Tuning a helical minibinder against a TetR family protein

Target sequence: MARPASITVMREASLSASSRYCVVSSTVVPSATSARTGSVESMEVVLTAIKPMGLSDVELISVIVMIDNFVVGAARTEVFQQEALRTTGMTDAEFWQAQLPMLERAMNSGRYPTMAGLEENAFDQDFDHFGFGLRRILDGLADLVEERARG

Starting binder sequence: MNLLAILIAIIIRFYQKHKGNPESFNKIAKKILKIAVKLEKRYDEDSDDDDEDLEEDFEELMKELEKV

Predicted structure:
């Protein structure tokens, strides 16, 4: 759900004689939202850093959201794996080894032909999924920036 | 938005400017994930014992980015 007070302040500023001024930096954020004041300052830093990409304002926001979601998701997965090892004493490999009899039975059932057809290295614990995904995202963004600069 | 998004946006800017060297990119990606993990743990813990480490990690990342 949007935060009506912040949106209202922005709309009022745009209706004033100085409509190009954004009052986000002058918005009084309730004390229960002091962390969001730090978030506003953080957003200014981010936008200043990426504005030279030459993308539209909405596209710049989309880039921030996309990268944030990707990085947070990867971090949460890593935290869950570390906590599971700490609390159970079992690595992911040990956990999967214990599940092999059940998994083998399921894969031989014919109900999961796509999973059964995967190569054994599809779940390689040493593969850098984060680096792979980040590289694909940043390469795609770099291509877009270069396209906009030519055109 | 959190500090993590700021970190990533800064990386985007430097990556586009210098076009990633694979070895440099892998090093930067690992530092990004390390920082992201610490930020995620900070929200779930009431301990402040990792604040100094986090600042050092950000400084190291910025130094690596400026080399590129």
């Amino acid at each position: 759900m949007a935060r009506p007070a912040s949106i209202t302040v922005m709309r009022e500023a745009s209706l004033s004689a100085s409509s190009r001024y954004c009052v986000v930096s002058s918005t009084v954020v309730p004390s229960a939202t002091s962390a969001r004041t730090g978030s506003v300052e953080s957003m200014e830093v981010v936008l200043t850093a990426i504005k030279p990409m030459g993308l539209s304002d909405v596209e710049l926001i989309s880039v921030i959201v996309m990268i944030d979601n990707f990085v947070v998701g990867a971090a949460r997965t890593e935290v869950f794996q570390q906590e599971a090892l700490r609390t159970t004493g079992m690595t992911d490999a040990e956990f999967w080894q214990a599940q092999l009899p059940m998994l083998e039975r399921a894969m031989n059932s014919g109900r999961y032909p796509t999973m059964a057809g995967l190569e054994e290295n599809a779940f390689d614990q040493d593969f850098d999924h984060f680096g792979f995904g980040l590289r694909r995202i940043l390469d795609g963004l770099a291509d877009l920036v270069e396209e906009r600069a030519r055109g | 938005m959190n500090l993590l998004a700021i970190l990533i946006a800064i990386i985007i800017r430097f990556y586009q400017k210098h076009k990633g060297n694979p070895e440099s990119f892998n090093k930067i990606a690992k530092k990004i994930l390390k920082i992201a993990v610490k930020l995620e743990k900070r929200y779930d813990e009431d301990s402040d014992d990792d604040d100094e480490d986090l600042e050092e990690d950000f400084e190291e990342l910025m130094k690596e980015l400026e080399k590129v």

The target is an actinomycete protein containing a tetracycline repressor (TetR) C-terminal domain, and the site is a largely helical, mostly nonpolar surface with charged residues around it. The 68-residue binder meets it with two helices. The first lies along target Ala49, Met53, Ile67 and Leu138, and the second runs from target Leu134 and Phe130 to Ala75 and Val79. Every structure and every effect described here comes from computation, not from experiment.

The first mutant has glutamine in place of Ile6, glutamate in place of Pro22, tyrosine in place of Ile32 and isoleucine in place of Ala36. Ile32 rests on target Phe130, while the others only brush the surface. The modelled interface deteriorates. Tyr32 adds target Val71 and Ile36 settles against target Ala75, but the binder moves, perhaps to accommodate the extra bulk. The starting design remains the current lead.

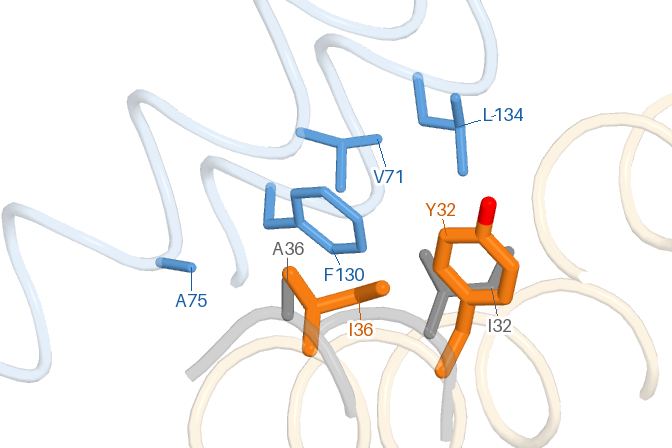
Tyrosine for Ile32 and isoleucine for Ala36 near target Val71, Ala75 and Phe130, with old side chains gray, new ones orange and target residues blue. In every panel, a dashed line is a polar contact in that particular model; the text counts only contacts that most of the models share.

Next comes tryptophan in place of Ile12, which contacts target Met53 and Ile67, with valine in place of Arg13, which contacts target Ala49. Predicted binding is about the same, so neither is kept. The binder repositions, with Trp12 spreading from target Ile50 to Leu138 and Val145, and Val13 meeting target Ile7 and Met10. Touching more residues need not mean a better fit.

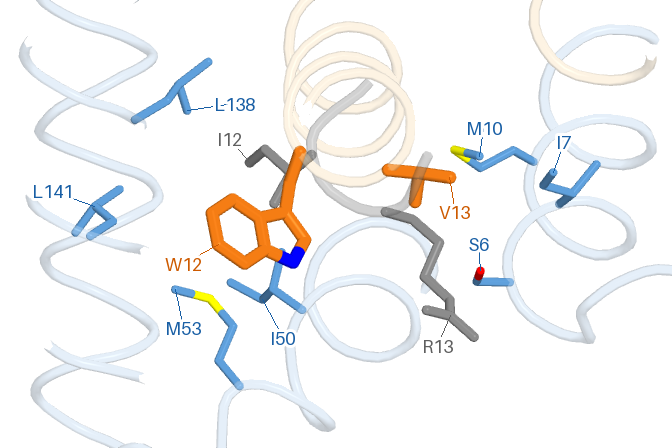
Tryptophan for Ile12 and valine for Arg13 among target Ile7, Met10, Met53 and Leu138, with the old binder superimposed on the new pose.

Another mutant puts valine in place of Ile6, aspartate in place of Tyr15, glutamate in place of Gln16 and methionine in place of Phe25. Tyr15 lies on target Leu138 and hydrogen bonds to Asp139, Gln16 touches target Met53, and Phe25 covers target Gly131, Leu134, Arg135 and Leu138. This is a poorer predicted binder. Asp15 gains a salt bridge to target Arg135, but Met25 only skims the patch, and the lost nonpolar cover may outweigh the new ion pair.

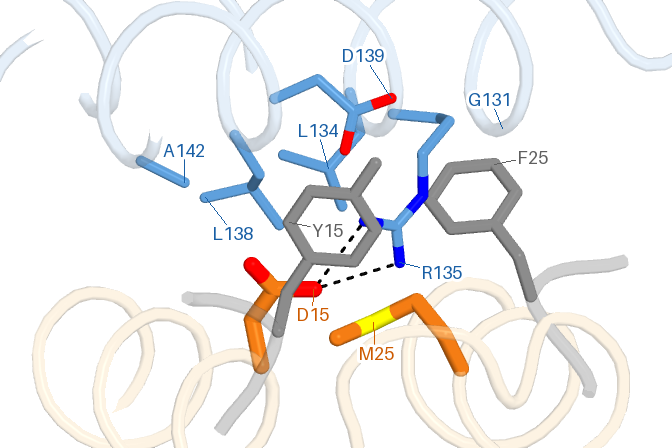
Aspartate for Tyr15 and methionine for Phe25 beside target Leu134, Arg135, Leu138 and Asp139.

Glutamate in place of Asp44 lengthens a side chain that has no consistent contact with the target. The modelled interface improves, and this mutant becomes the current lead. The contacts do not explain why: in the adjusted pose Glu44 merely grazes target Val79, and binder Lys41 stops leaning on that residue.

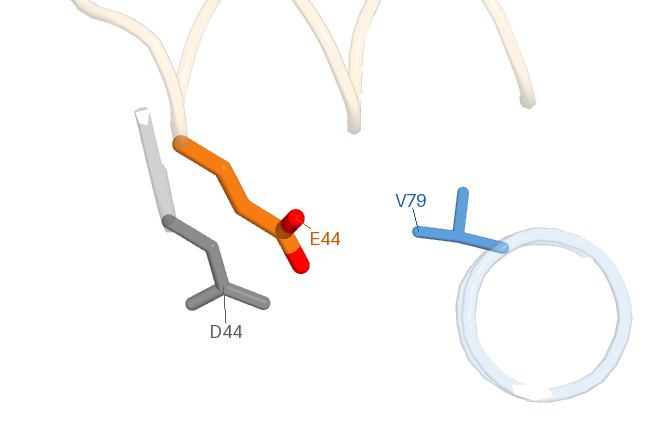
Glutamate for Asp44 near target Val79.

On that background come glycine in place of Ala5, methionine in place of Tyr15, arginine in place of Lys19 and aspartate in place of Glu40. On the target, Ala5 touches Ser42, Tyr15 hydrogen bonds to Arg135 and Asp139, Lys19 pairs with Asp143 and Glu146, and Glu40 pairs with Arg76. Predicted binding hardly changes, and the lead stands. Met15 makes nonpolar contacts around target Leu138, Arg19 adds a salt bridge to target Asp139, and Asp40 retains the old pairing. These may offset the lost tyrosine hydrogen bonds.

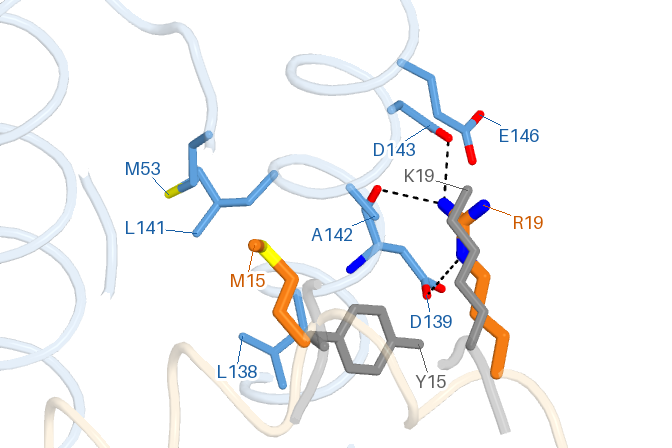
Methionine for Tyr15 and arginine for Lys19 near target Leu138, Asp139, Asp143 and Glu146.

The following mutant has glutamate in place of Leu4, glutamine in place of Ile8, isoleucine in place of Lys41 and leucine in place of Tyr43. Leu4 and Tyr43 are marginal contacts, Ile8 sits on target Ile67 and Asp68, and Lys41 hydrogen bonds to target Gln82. The set is expected to hurt. Glu4 and Leu43 lose touch, and Ile41 cannot supply the hydrogen bond. Gln8 does bond to the backbone of target Ile64, but putting an amide among nonpolar side chains may be costly.

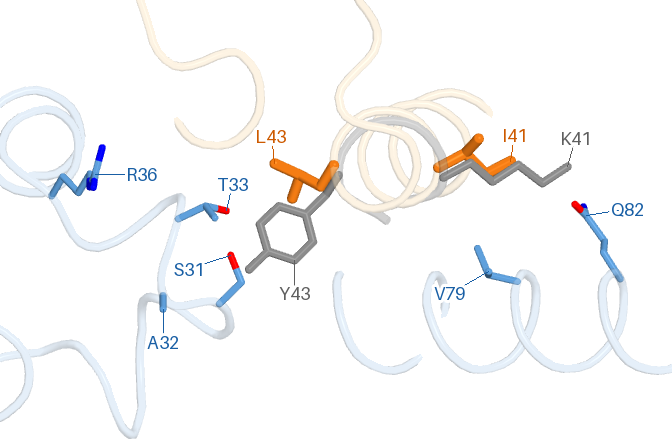
Leucine for Tyr43 and isoleucine for Lys41 near target Thr33, Arg36, Val79 and Gln82.

Histidine in place of Ala9, which lightly touches target Val46 and Ala49, is paired with phenylalanine in place of Tyr15, the partner of target Arg135 and Asp139. The mutant is predicted to bind more weakly. His9 presses against target Val45 and Ala49, while Phe15 trades its hydrogen bonds for a nonpolar seat on target Leu138, Leu141 and Ala142. This pair alone cannot tell us which replacement is responsible.

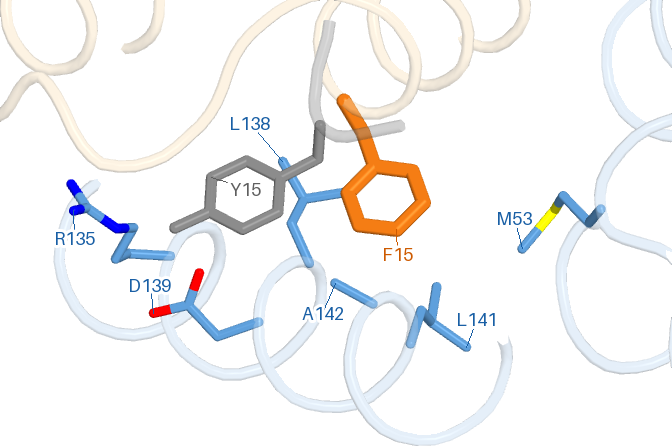
Phenylalanine for Tyr15 among target Arg135, Leu138, Asp139 and Leu141.

Now take glycine in place of Phe25 and valine in place of Lys41, which serve the target's Leu134 patch and Gln82 respectively. The modelled interface deteriorates sharply. Gly25 contacts nothing reliably, Val41 just reaches target Val79, and binder Tyr15 loses its hold on target Asp139. Removing the ring, and leaving flexible glycine in a helix, is the likeliest cause, although it is not isolated.

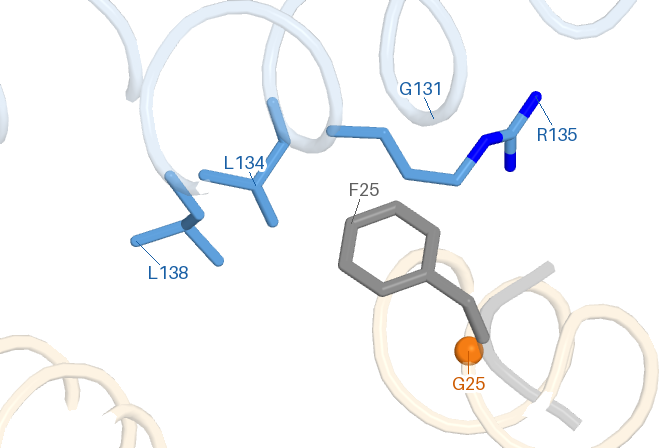
Glycine for Phe25 opposite target Gly131, Leu134, Arg135 and Leu138.

Leucine in place of Ala5, which touches target Ser42, comes with valine in place of Glu40, which contacts target Val79 and forms a salt bridge with Arg76. The result is a better predicted binder and becomes the current lead. Leu5 extends to target Met43, Val40 sits on target Ala75 and Val79, and binder Asn2 and Ile6 now engage target Ser42. Binder Glu44 pairs with target Arg76 in this design, so the gain may come from adding nonpolar contact while the arginine still has a partner.

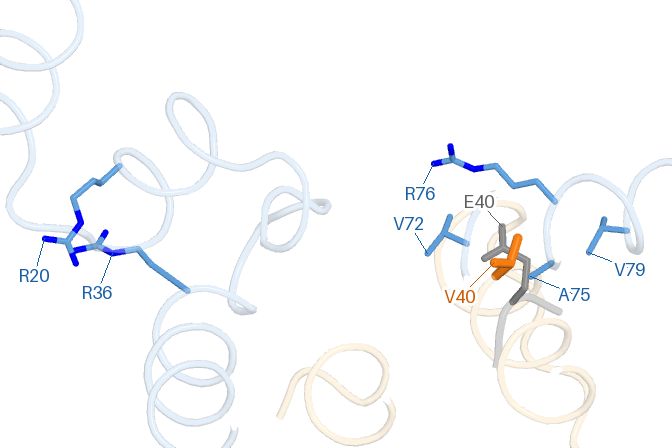
Valine for Glu40 among target Val72, Ala75, Arg76 and Val79.

The next mutant has histidine in place of Tyr15, still on target Leu138, Asp139 and Ala142, and leucine in place of Ala36, which hovers near target Val71 and Ala75. It is predicted to bind more weakly. His15 keeps the hydrogen bond to target Asp139 but loses Ala142, and Leu36 reaches target Val71 and Phe130. Thinner cover at 15 or crowding at 36 could be responsible.

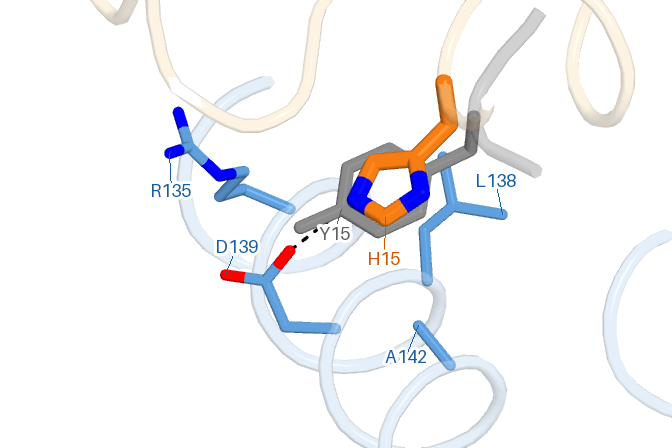
Histidine for Tyr15 beside target Leu138, Asp139 and Ala142.

Then come valine in place of Ile6, glycine in place of Ala29, proline in place of Leu33 and arginine in place of Glu44. On the target, Ile6 contacts Ser42 and Val45, Ala29 and Leu33 share Phe130, Leu33 also covers Ala74 and Ala75, and Glu44 pairs with Arg76. This is a far poorer predicted binder. Val6 and Gly29 make only faint contact, Pro33 retains just target Phe130, and the salt bridge is gone. Proline and glycine a turn apart probably also destabilize the helix.

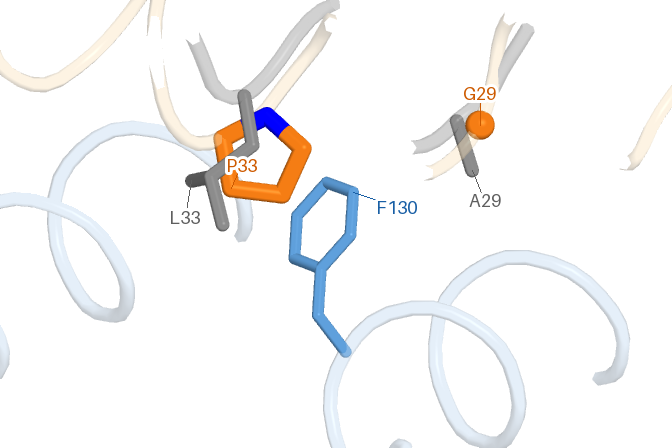
Proline for Leu33 and glycine for Ala29 beside target Phe130, with the old binder superimposed on the new pose.

Glutamate in place of Ile12 alters a residue lodged against target Ile50 and Ile67. The replacement is expected to hurt. Glu12 keeps target Ile50 but loses Ile67, and the binder shifts. Since tryptophan was tolerated here, the trouble is probably a charge with no partner in a greasy patch.

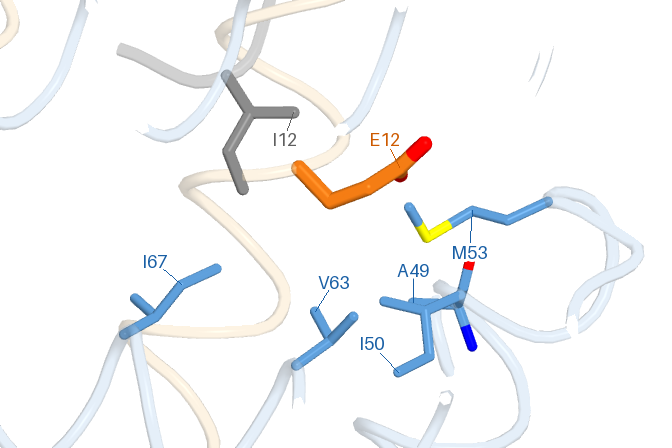
Glutamate for Ile12 among target Ile50, Met53 and Ile67.

Phenylalanine in place of Tyr15 now appears alone, removing the hydroxyl that bonds to target Asp139. The modelled interface is essentially unchanged, and tyrosine stays. The ring lies on target Leu138, Leu141 and Ala142, so nonpolar contact seems able to make up for the hydrogen bond. That casts suspicion on His9 in the earlier pair, though the background differs.

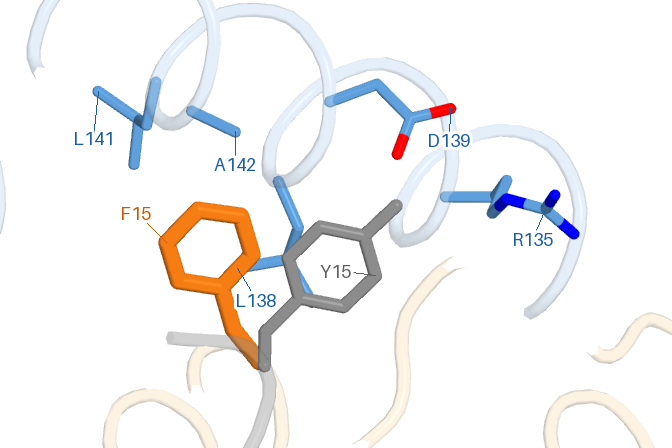
Phenylalanine for Tyr15 beside target Leu138, Asp139, Leu141 and Ala142.

With arginine in place of Leu4, a charge arrives where the binder touches target Val72. Predicted binding stays level, and the replacement is not carried forward. Arg4 keeps that contact and adds a salt bridge to target Asp68, which may only just repay the cost of stripping water from both charges.

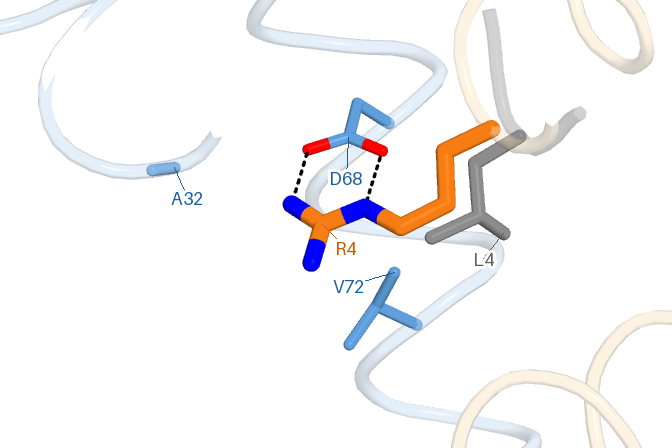
Arginine for Leu4 near target Asp68 and Val72.

Another mutant combines valine in place of Ile6, methionine in place of Phe25, methionine in place of Leu33 and valine in place of Ala36. The old residues face target Val45, Leu134, Phe130 and Val71, respectively. It is predicted to bind much more weakly. Met33 preserves its partners and Val36 meets target Val71 and Ala75, but Val6 loses contact and Met25 holds only target Arg135. Once again, losing the ring at 25 is a plausible contributor.

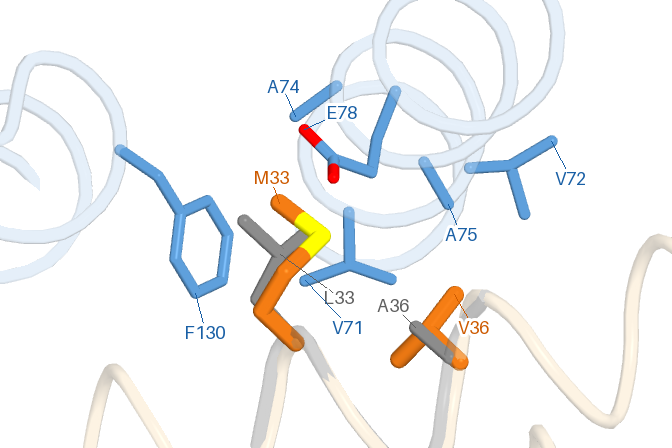
Methionine for Leu33 and valine for Ala36 near target Val71, Ala75 and Phe130, with the old binder superimposed on the new pose.

In the first helix we next have phenylalanine in place of Leu5, isoleucine in place of Ala9, tryptophan in place of Ile11 and arginine in place of Tyr15. Leu5 contacts target Ser42 and Met43, Ala9 target Val46, and the other two target Leu138. The modelled interface deteriorates. None of the new side chains finds a stable partner, and binder Asn2 and Ile6 let go as well, suggesting that the combined bulk dislodges the helix.

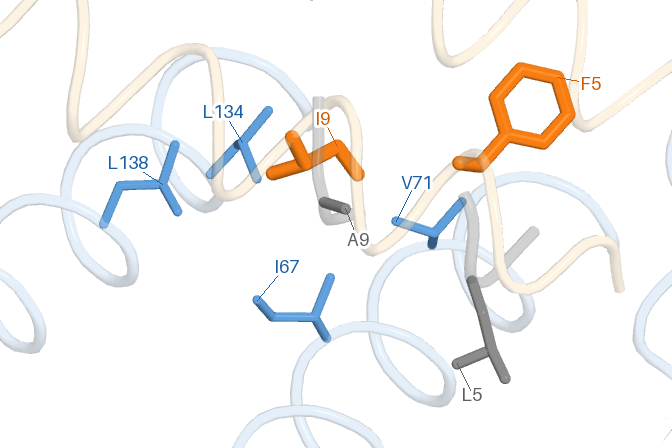
Phenylalanine for Leu5 and isoleucine for Ala9 with target Ile67, Val71, Leu134 and Leu138, the old binder superimposed on the new pose.

Valine in place of Ile8 trims the side chain resting on target Ile67 and Asp68. The effect on predicted binding is negligible, and isoleucine is retained. As the binder resettles, Val8 keeps both partners and adds target Val46, so either branched nonpolar residue seems to serve.

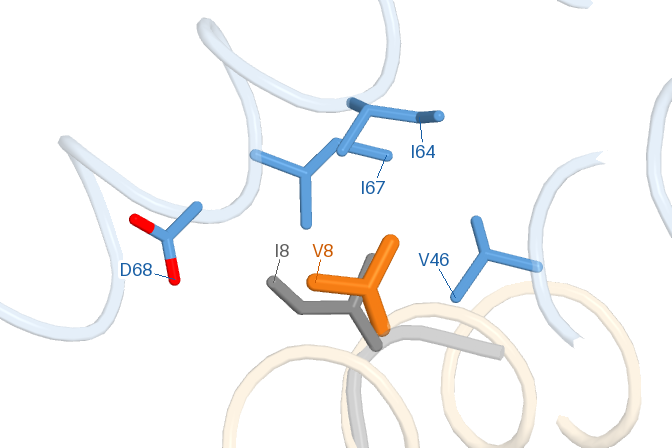
Valine for Ile8 among target Val46, Ile67 and Asp68, with the old binder superimposed on the new pose.

The next mutant has aspartate in place of Asn2, lysine in place of Arg13, serine in place of Ala29 and phenylalanine in place of Leu33. Asn2 makes a backbone hydrogen bond with target Ser42, Arg13 brushes target Ala49, Ala29 touches target Phe130, and Leu33 spans target Ala74, Ala75 and Phe130. It is predicted to bind more tightly and becomes the current lead. Asp2 and Lys13 repeat the old contacts, while Ser29 adds a hydrogen bond to target Asp128 and Phe33 extends to target Glu78. The latter two are the likelier contributors, though neither is tested alone.

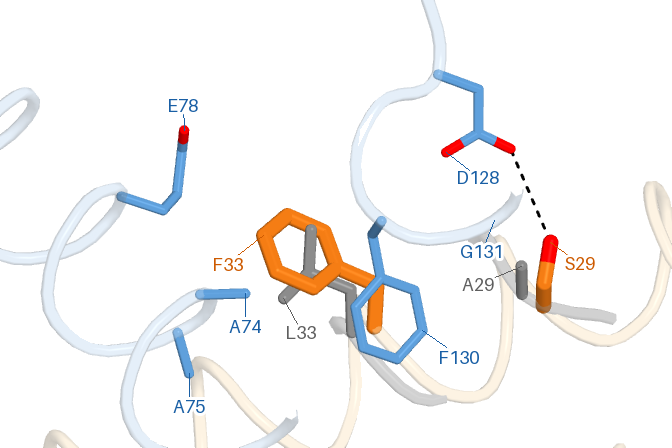
Phenylalanine for Leu33 and serine for Ala29 near target Ala74, Glu78, Asp128 and Phe130.

Threonine in place of Ile32 puts a smaller, more polar residue against target Phe130. The modelled interface holds steady, and the lead is unchanged. Thr32 maintains the contact, which suggests that isoleucine's full nonpolar surface is not needed here.

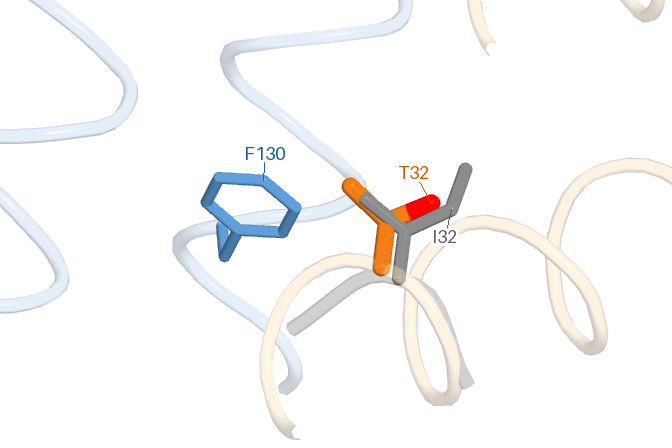
Threonine for Ile32 beside target Phe130.

The best design overall carries Asp2, Leu5, Lys13, Ser29, Phe33, Val40 and Glu44. It is a far better predicted binder than the starting design, and its interface is modelled with confidence.

Final binder sequence: MDLLLILIAIIIKFYQKHKGNPESFNKISKKIFKIAVKLVKRYEEDSDDDDEDLEEDFEELMKELEKV

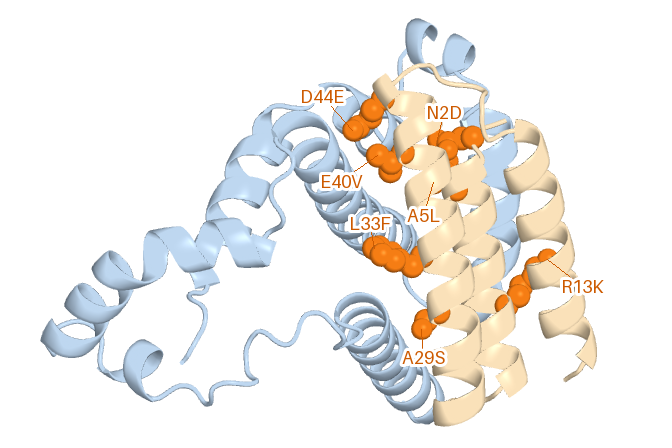
The final complex, with the target pale blue, the binder pale orange and side chains that differ from the start as orange spheres.

For this target, the predictions favor a nonpolar face across both binder helices. On the first, that means leucine at 5 against target Met43, isoleucine at 6 against Val45, isoleucine or valine at 8 against Ile67, and a hydrophobic residue at 12 against Ile50. Position 15 suits tyrosine or phenylalanine over target Leu138, with the hydroxyl optional. On the second, they favor phenylalanine at 25 over target Leu134, phenylalanine at 33 between Ala74 and Phe130, and valine at 40 against Ala75 and Val79. Polar partners belong at the margins, with binder Ser29 for target Asp128, Lys41 for Gln82 and Glu44 for Arg76.

The clearest thing to avoid is a negative charge at binder position 12. On the weaker evidence of combined replacements, the predictions also disfavor giving up the ring at 25, enlarging Ala9 or Ala36, piling bulk onto the first helix, and putting glycine or proline into the binding face of the second.